# Single substitutions in an antibody against Diaphorina citri gamma-glutamylcyclotransferase

The starting design was an antibody Fv, a pair of heavy-chain and light-chain variable domains, modelled against gamma-glutamylcyclotransferase from Diaphorina citri. All structures and outcomes here were computed rather than measured, so every statement about binding is a prediction from a modelled interface.

Target sequence: MIEDHFYYFAYGSNISSSTLRKYCPTAEKVRLAKLNDYRLDFQFWATIVPHKNKHVWGVLWLIHNRDIPQLDYYEDVENGLYRVIQVDVEPHASTAIPITCRCYEMISVPTPEHCLTQQQNVNTHLEPGRKPATWYMKNIIDSSIENEIPEYYITELKSVPTVECEFRE

Starting design: VH: EVQLVESGGGLVQPGGSLRLSCAASGFILSDYNMHWVRQAPGKGLEWVGLIKFDRVQIIYDPKFQDRATISADNSKNTAYLQMNSLRAEDTAVYYCARQDGLAVAYWGQGTLVTVSS VL: DIQMTQSPSSLSASVGDRVTITCRASRDIFKFLNWYQQKPGKAPKVLIYYADTLQEGVPSRFSGSGSGTDYTLTISSLQPEDFATYYCLQIYKSPATFGQGTKVEIK

Here is the predicted structure of the unmutated complex.
């Protein structure tokens, strides 16, 4: 590991290299990784929640420390949307021991009023504010397929209910 | 080549409304936070608000909350600022600006709104 | 809201002088501060972002420094083309806020 770098575990939109590199141009993909004893959850955006015997698939990145401010800004850490945590991830198809990574966990529930106003209560009785946007889930699913995340997990991602949500005039 | 072109400014009577456009070319508008900033003649810069496409969030300076609406049409690669109940003090050049990481870096040329009887 | 106070409001200096402009935030902004130059009739041009990072294409005589609440823009050797008004902008918390500006006039 090169000094002045950190490992980052991405489980949501930042699985996509094109998305992550907008904020972290120094990011280099290491490999697929798994976070044990957490589950993936959605509060409009992706998050992780401690949950024994569950797991989260994602991508392990190596990033230079100078990109931390842009990553934290993207995750809205200073306004309390996500907080920084450290997690141990299992690199896929590797003999290496678990790697301690920077990771982000949601700490406040967003209020996407523009989506809720336009798409409120179109189908089932899931809490409207918890459903991710269709475009958001599509991006996560597509980048997960590109990174060869296991098919059973892709099937679970595709089962997540979504709402249509974008800015329109 | 990254360009932002504001339009829709002009002369408007007090109490009127105006919709400003920010047409983007050379990049996909919805990949960036887009800011609206204004400047009254001879005065400083004043932040109006922004649209965060990746967070589906629109944020205003509270002084504009009740009479400004920021929106976008991604099929036209254009952001909008609607101002209602215009007053003389709303006379200003209005800019849109693209945020690149931590820099609000690319600005349009601005469009002048004059509120006068 | 975070208030940004710039000083001085205006200054006059000679070509070659070292010029220092300060910006004070009403609370910690953790270096989320941009500096802008604006010439009459033109849009603002970013010089510095994240308090001390020089924007590509900006002359190296411009530098930024600071942390916490106190931030400084320095022009190491003032040039005739540096006649302009300078603004700071914090983007740490919404609403983003500008300083009131510093007009630099060349003697």
């Amino acid at each position: 590991m090169i000094e002045d770098h950190f490992y980052y575990f991405a489980y949501g939109s930042n699985i996509s290299s094109s998305t992550l590199r907008k904020y972290c141009p120094t990011a280099e993909k290491v490999r697929l990784a798994k976070l044990n004893d957490y589950r993936l959850d959605f509060q409009f955006w992706a998050t992780i929640v401690p949950h024994k015997n569950k797991h989260v698939w994602g991508v392990l990145w190596l990033i230079h420390n100078r990109d931390i401010p842009q990553l934290d800004y993207y995750e809205d850490v200073e306004n309390g949307l996500y907080r920084v945590i450290q997690v141990d991830v299992e690199p896929h198809a590797s003999t290496a021991i678990p790697i301690t990574c920077r990771c982000y966990e949601m700490i406040s529930v967003p209020t996407p009023e523009h989506c809720l106003t336009q798409q409120q209560n179109v189908n089932t009785h899931l809490e409207p504010g918890r459903k991710p946007a269709t475009w958001y889930m599509k991006n996560i699913i597509d980048s997960s397929i590109e990174n060869e995340i296991p098919e059973y997990y892709i099937t679970e991602l595709k089962s997540v209910p979504t709402v249509e949500c974008e800015f329109r005039e | 080549e990254v360009q932002l072109v504001e339009s829709g400014g002009g002369l408007v009577q007090p109490g009127g409304s105006l919709r400003l456009s920010c047409a983007a070319s050379g990049f996909i508008l919805s990949d960036y936070n887009m800011h609206w900033v204004r400047q009254a003649p001879g005065k400083g810069l004043e932040w109006v608000g922004l649209i965060k496409f990746d967070r589906v969030q629109i944020i205003y300076d509270p002084k504009f909350q009740d009479r400004a609406t920021i929106s976008a049409d991604n099929s036209k690669n254009t952001a909008y600022l609607q101002m209602n109940s215009l007053r003389a003090e709303d006379t200003a050049v209005y800019y849109c600006a693209r945020q690149d990481g931590l820099a609000v870096a690319y600005w349009g040329q601005g469009t002048l709104v004059t509120v006068s009887s | 809201d975070i208030q940004m106070t710039q000083s001085p409001s205006s200054l006059s200096a000679s070509v070659g002088d070292r010029v220092t402009i300060t910006c004070r935030a009403s609370r910690d902004i953790f270096k989320f501060l941009n500096w802008y130059q604006q010439k009459p009739g033109k849009a603002p041009k970013v010089l510095i972002y994240y308090a001390d990072t020089l924007q590509e294409g900006v002359p190296s005589r411009f530098s930024g420094s600071g942390s916490g609440t106190d931030y400084t823009l320095t022009i190491s050797s003032l040039q005739p083309e540096d006649f302009a008004t300078y603004y700071c902008l914090q983007i740490y918390k919404s609403p983003a806020t500008f300083g009131q500006g510093t007009k630099v006039e060349i003697k």

Residues are numbered sequentially along each chain, not by an antibody numbering scheme.

In the starting model, heavy-chain CDR-H2 covered a largely hydrophobic patch. Its Ile51, Phe53, Val56 and Ile58 gathered around target Phe167, while its Asp54 and Arg55 made polar contacts with target Tyr23, Tyr74 and Glu75. Nearby, heavy-chain Gln99 and Leu102 and light-chain Phe32 and Ile91 surrounded target Tyr73, which lies in a helix. Light-chain Tyr92 and Lys93 hydrogen-bonded to target Glu78 and Asn79, respectively.

Design 1. Heavy-chain Val56Ala, in CDR-H2, was expected to reduce affinity relative to the starting design. The valine had nestled among target Phe44, Trp45, Cys115, Cys165 and Phe167. Alanine kept only Trp45 and Phe167, although its backbone gained a hydrogen bond to target His114. Heavy-chain Asp54 also lost its hydrogen bond to target Tyr23. A lone methyl group probably left this hydrophobic site underfilled, and the starting design remained the best so far.

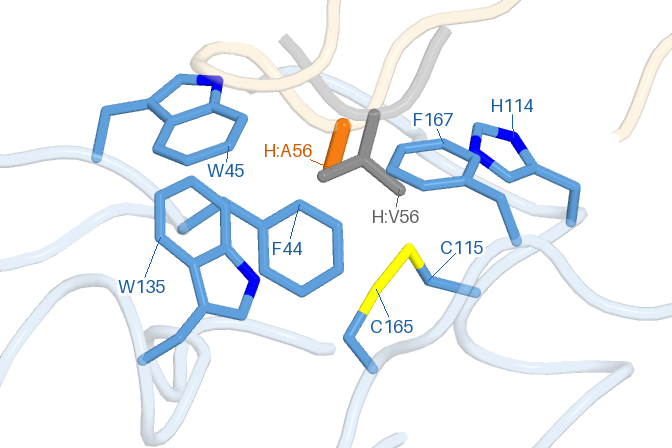
Heavy-chain Val56Ala, with the old side chain in gray, the new one in orange, and target residues including Phe44, Trp45, Cys115, Cys165 and Phe167 in blue. Here and below, any dashes link polar atoms that lie close in one sampled model; the discussion ignores those that don't recur across predictions.

Design 2. With light-chain Phe32Tyr, in CDR-L1, predicted affinity increased. Phenylalanine had rested against target Tyr73. Tyrosine preserved that contact, extended to target Pro69 and Glu78, and hydrogen-bonded to the Pro69 backbone. The added hydroxyl seems to have found a polar partner without sacrificing the ring's packing. This became the best design so far, and light-chain Tyr32 was carried forward.

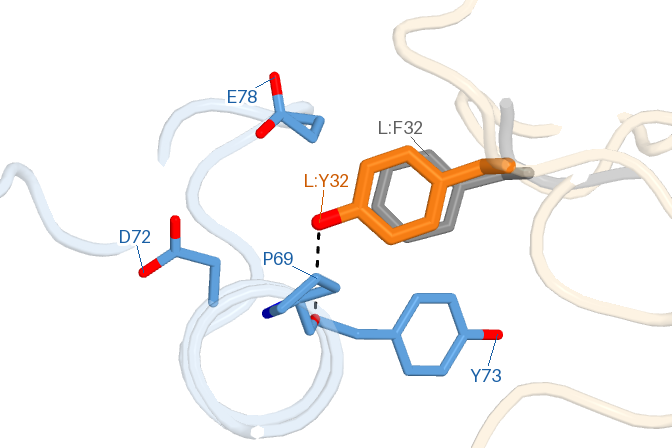
Light-chain Phe32Tyr beside target Pro69, Asp72, Tyr73 and Glu78.

Design 3. Heavy-chain Asp54Tyr, in CDR-H2, was predicted to bind far worse than the best design so far. Aspartate had hydrogen-bonded to target Tyr23 and touched target Tyr74, whereas tyrosine retained only the Tyr74 contact. Heavy-chain Val56 lost touch with target Phe44, and heavy-chain Asp31 met target Lys22. A bulky ring was probably a poor replacement for a compact hydrogen-bond acceptor, and the substitution was dropped.

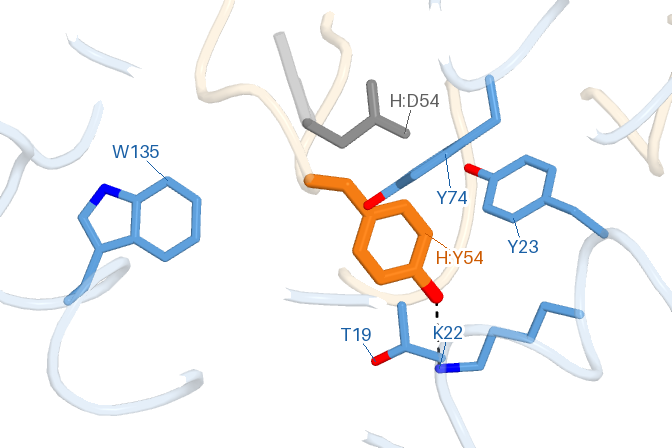
Heavy-chain Asp54Tyr among target Thr19, Lys22, Tyr23, Tyr74 and Trp135.

Design 4. Light-chain Tyr92Asn, in CDR-L3, brought a predicted gain. Tyrosine had both touched and hydrogen-bonded to target Glu78, and asparagine kept the contact without the bond. Meanwhile, light-chain Phe30 came against Glu78, and the backbone of light-chain Ser94 formed a hydrogen bond to target Asn79. The smaller side chain may have let its neighbours settle closer, more than repaying the lost bond. The best design so far now carried light-chain Tyr32 and Asn92.

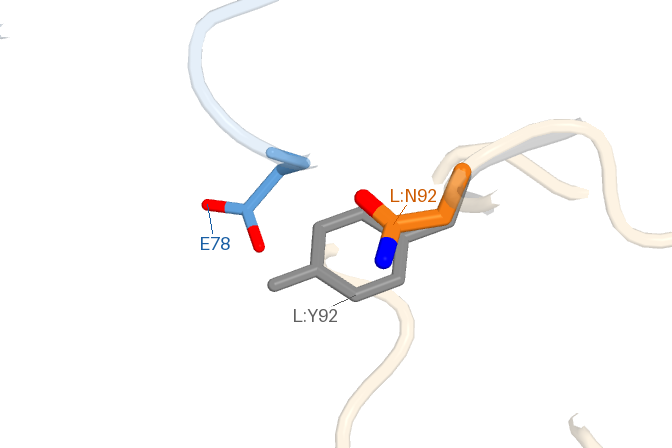
Light-chain Tyr92Asn next to target Glu78.

Design 5. For heavy-chain Gln57Ser, in CDR-H2, predicted affinity fell sharply. Glutamine had only grazed target Asp76 and Phe167, and serine merely brushed target His114. The larger changes were in neighbouring residues. Heavy-chain Lys52 lost a salt bridge to target Asp76, heavy-chain Arg55 left target Leu81, and heavy-chain Ile58 left His114. New contacts elsewhere, including heavy-chain Val56 with target Trp135, evidently did not compensate. Glutamine may have helped position the loop despite contributing little directly, and it was retained.

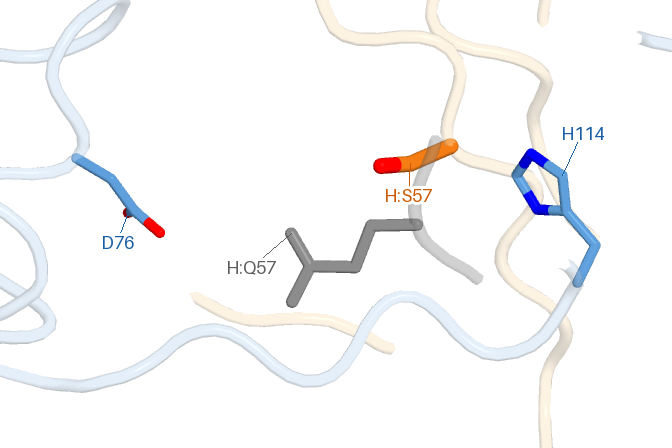
Heavy-chain Gln57Ser with target Asp76 and His114.

Design 6. Heavy-chain Asn33Trp, in CDR-H1, was far inferior by the score. Asparagine had made only glancing contact with target Tyr73. The tryptophan variant could not be placed reliably on the target, so its contacts were unknown. A large indole may not have fitted beside the already surrounded Tyr73, since a light contact need not mean spare room. The asparagine stayed.

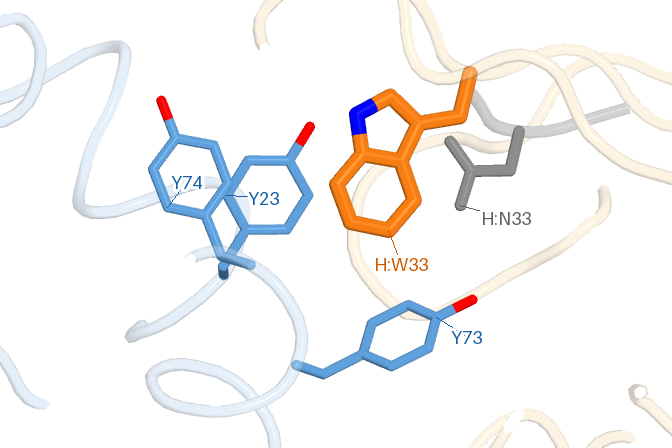
Heavy-chain Asn33Trp near target Tyr23, Tyr73 and Tyr74.

Design 7. Heavy-chain Arg55Gln, in CDR-H2, was predicted to bind worse. Arginine had lain against target Trp45, Tyr74 and Leu81, hydrogen-bonded to the Tyr74 backbone, and formed a salt bridge with target Glu75. Shorter and neutral, glutamine kept only Trp45. Heavy-chain Asp31 and Asp54 gained salt bridges to target Lys22, but heavy-chain Lys52 lost its bridge to target Asp76, and packing loosened at heavy-chain Asp54 and Val56. The site appeared to need both reach and positive charge, and the best design so far was unchanged.

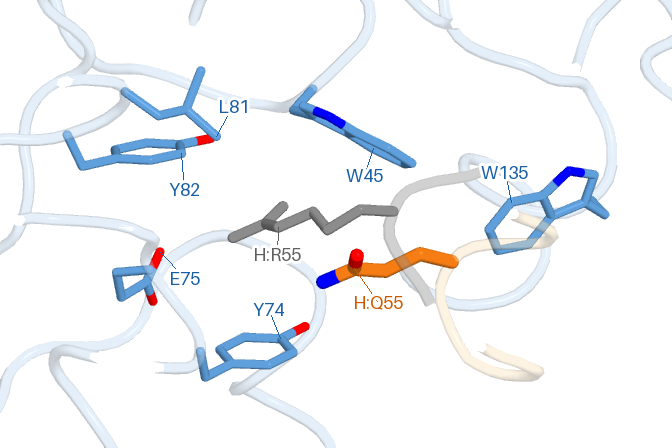
Heavy-chain Arg55Gln among target Trp45, Tyr74, Glu75, Leu81 and Tyr82.

Design 8. Light-chain Tyr32Phe, restoring the original CDR-L1 residue, caused a large predicted loss. It removed the hydroxyl from a residue that had hydrogen-bonded to the target Pro69 backbone and lain against Pro69 and Tyr73, and no dependable binding arrangement emerged. Phenylalanine had been tolerated in the starting design, which differed from this one only in having tyrosine at light-chain position 92. The benefit of Asn92 therefore seemed to depend on Tyr32, and both were kept.

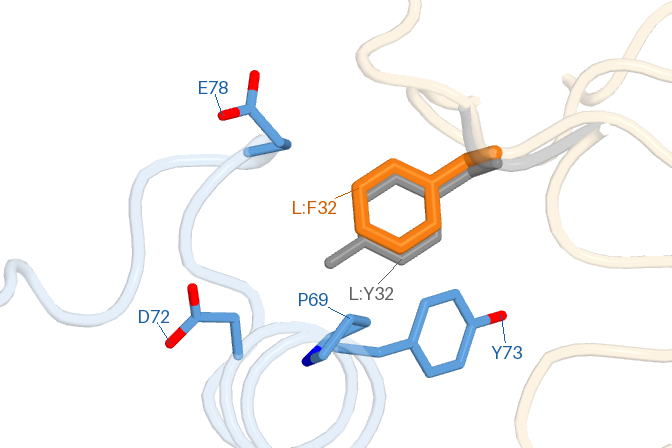
Light-chain Tyr32Phe, with the variant laid onto the earlier design's pose, beside target Pro69, Asp72, Tyr73 and Glu78.

Design 9. Heavy-chain Arg55Ala was expected to reduce affinity greatly. Alanine has neither the length that had reached target Trp45, Tyr74 and Leu81 nor the charged tip that had paired with target Glu75. The model did not settle on a trustworthy complex. The loss exceeded that predicted for glutamine, suggesting that even a partial side chain was useful here. The substitution was discarded.

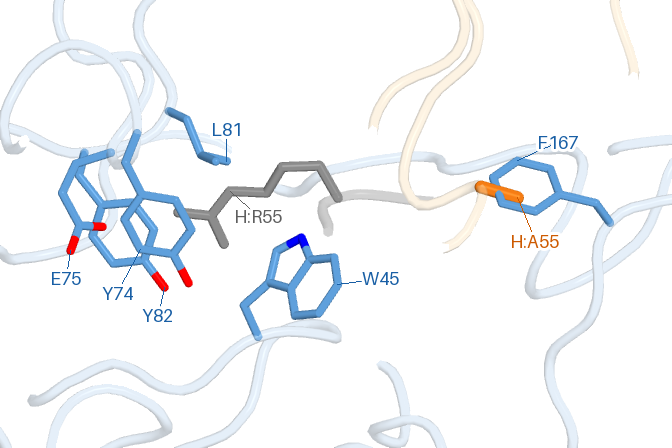
Heavy-chain Arg55Ala, superimposed on the earlier design's pose, with target Trp45, Tyr74, Glu75 and Leu81.

Design 10. Predicted affinity decreased with heavy-chain Arg55Lys. Lysine preserved the contacts with target Trp45 and Tyr74, including the backbone hydrogen bond, but missed target Leu81 and the salt bridge to target Glu75. Heavy-chain Asp54 also lost contact with Tyr74, while heavy-chain Asp31 paired with target Lys22. Positive charge alone was apparently insufficient, perhaps because arginine's broad guanidinium group can serve separate partners at once. Arginine stayed in place.

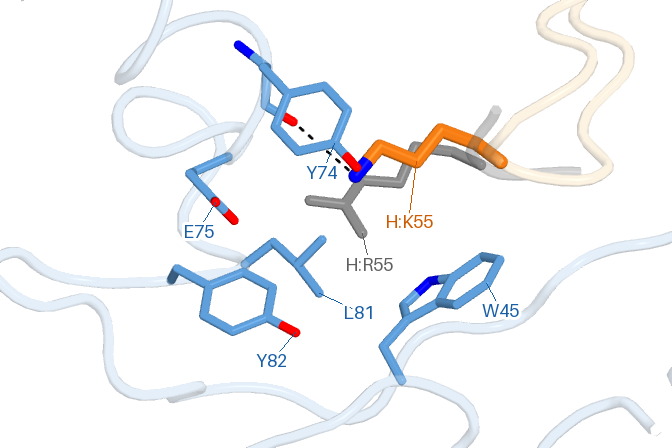
Heavy-chain Arg55Lys facing target Trp45, Tyr74, Glu75, Leu81 and Tyr82.

Design 11. Heavy-chain Gly101Asp, in CDR-H3, was predicted to bind much worse. Glycine had just skimmed target Gln70, and the aspartate variant yielded no credible placement from which to read contacts. Aspartate may have crowded the site, buried a charge, or restricted a backbone shape that glycine allowed. Glycine was retained.

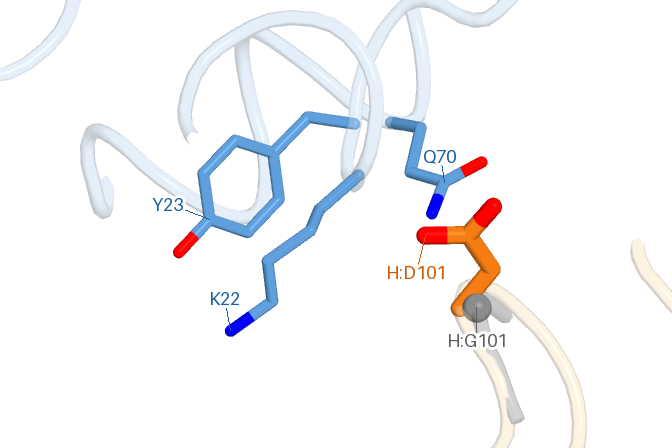
Heavy-chain Gly101Asp, overlaid on the earlier design's pose, near target Lys22, Tyr23 and Gln70.

Design 12. A large predicted loss followed light-chain Ile91Met, in CDR-L3. Like isoleucine, methionine lay against target Tyr73, and its backbone added a hydrogen bond to that residue. Heavy-chain Asp31 gained a salt bridge to target Lys22, while light-chain Ser94 lost its backbone bond to target Asn79. These contacts did not explain the size of the loss, though branched isoleucine may have braced the loop better than flexible methionine. The substitution was not kept.

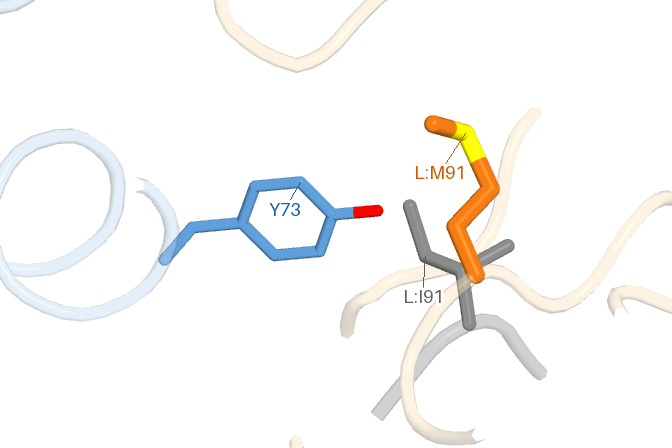
Light-chain Ile91Met against target Tyr73.

Design 13. Heavy-chain Asp54Pro was inferior by the score. Proline touched target Thr19 and Tyr74 but gave up the hydrogen bond to target Tyr23, and the antibody shifted on the target. Heavy-chain Arg55 gained a hydrogen bond to target Tyr82, and heavy-chain Asp31 paired with target Lys22. However, Arg55 left target Leu81, heavy-chain Val56 left target Trp45, and heavy-chain framework Ser71 left target Glu169. Both replacements for Asp54 lost the Tyr23 bond, which suggests that it mattered, and proline's smaller size may explain its milder penalty. Aspartate remained.

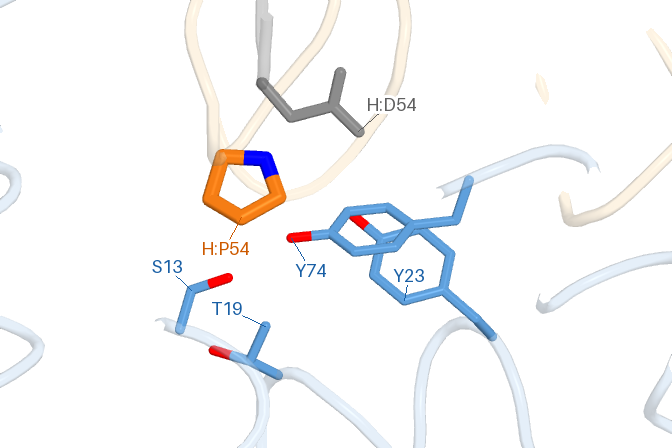
Heavy-chain Asp54Pro with target Ser13, Thr19, Tyr23 and Tyr74.

Design 14. Heavy-chain Phe53Pro, in CDR-H2, was expected to reduce affinity substantially. Phenylalanine had leaned on target Phe167, and the proline variant's position on the target was too uncertain to interpret. Proline both removes an aromatic surface and constrains the backbone, so either change could have been responsible. The best design so far stood.

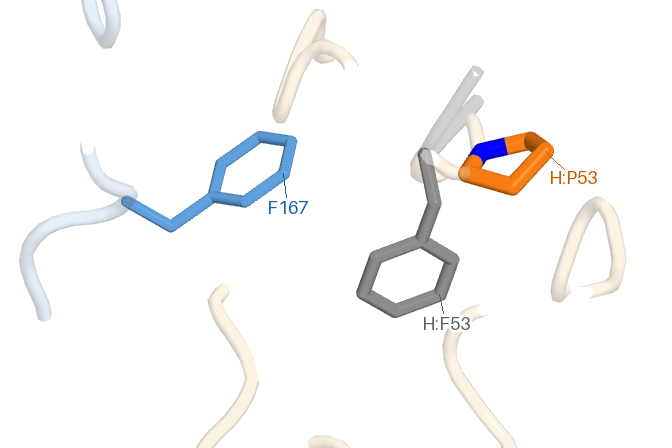
Heavy-chain Phe53Pro, set onto the earlier design's pose, next to target Phe167.

Design 15. With heavy-chain Ile58His, in CDR-H2, predicted affinity dropped steeply. Isoleucine had contacted target His114 and Phe167, whereas histidine touched target Leu116 instead. Heavy-chain Ile51 also lost Phe167, and heavy-chain Arg55 and Ser71 lost target Leu81 and Glu169, respectively. Contacts appeared elsewhere, including the salt bridge from heavy-chain Asp31 to target Lys22. The polar ring probably disrupted the hydrophobic cluster around Phe167, and it was not adopted.

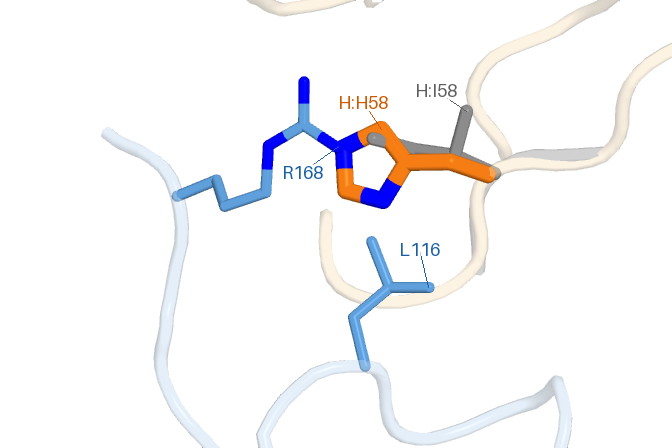
Heavy-chain Ile58His, with the old binder laid onto the new pose, near target Leu116 and Arg168.

The best design overall was design 4, carrying light-chain Phe32Tyr and Tyr92Asn. It was predicted to bind far better than the starting design, and its interface was modelled with confidence.

Final design: VH: EVQLVESGGGLVQPGGSLRLSCAASGFILSDYNMHWVRQAPGKGLEWVGLIKFDRVQIIYDPKFQDRATISADNSKNTAYLQMNSLRAEDTAVYYCARQDGLAVAYWGQGTLVTVSS VL: DIQMTQSPSSLSASVGDRVTITCRASRDIFKYLNWYQQKPGKAPKVLIYYADTLQEGVPSRFSGSGSGTDYTLTISSLQPEDFATYYCLQINKSPATFGQGTKVEIK

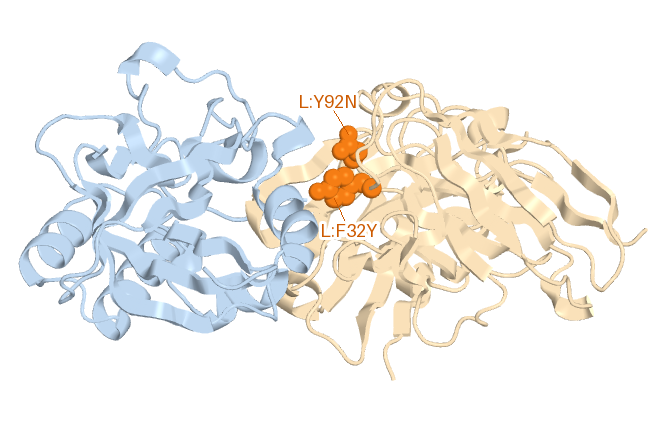
The whole final complex, with the target in pale blue, the binder in pale orange, and side chains that differ from the start as orange spheres.

Against this target, the predictions favor hydrophobic cover for target Phe167 and its neighbours, supplied by heavy-chain Ile51, Phe53, Val56 and Ile58. Beside that patch, they favor a compact acceptor at heavy-chain position 54 for target Tyr23, and arginine at heavy-chain position 55 to span target Trp45, Tyr74, Glu75 and Leu81. Around target Tyr73, held by heavy-chain Gln99 and Leu102, they favor branched isoleucine at light-chain position 91 and tyrosine at light-chain position 32, which can reach the target Pro69 backbone. With that tyrosine present, they prefer the smaller asparagine to tyrosine at light-chain position 92, beside target Glu78.

The predictions disfavor proline at heavy-chain positions 53 and 54, large rings at heavy-chain positions 33 and 54, and smaller or more polar residues in the hydrophobic cluster. They also favor leaving heavy-chain Gln57 and Gly101 intact, although these made little direct contact. An added contact was not enough by itself, since the salt bridge from heavy-chain Asp31 to target Lys22 appeared repeatedly in designs predicted to bind worse.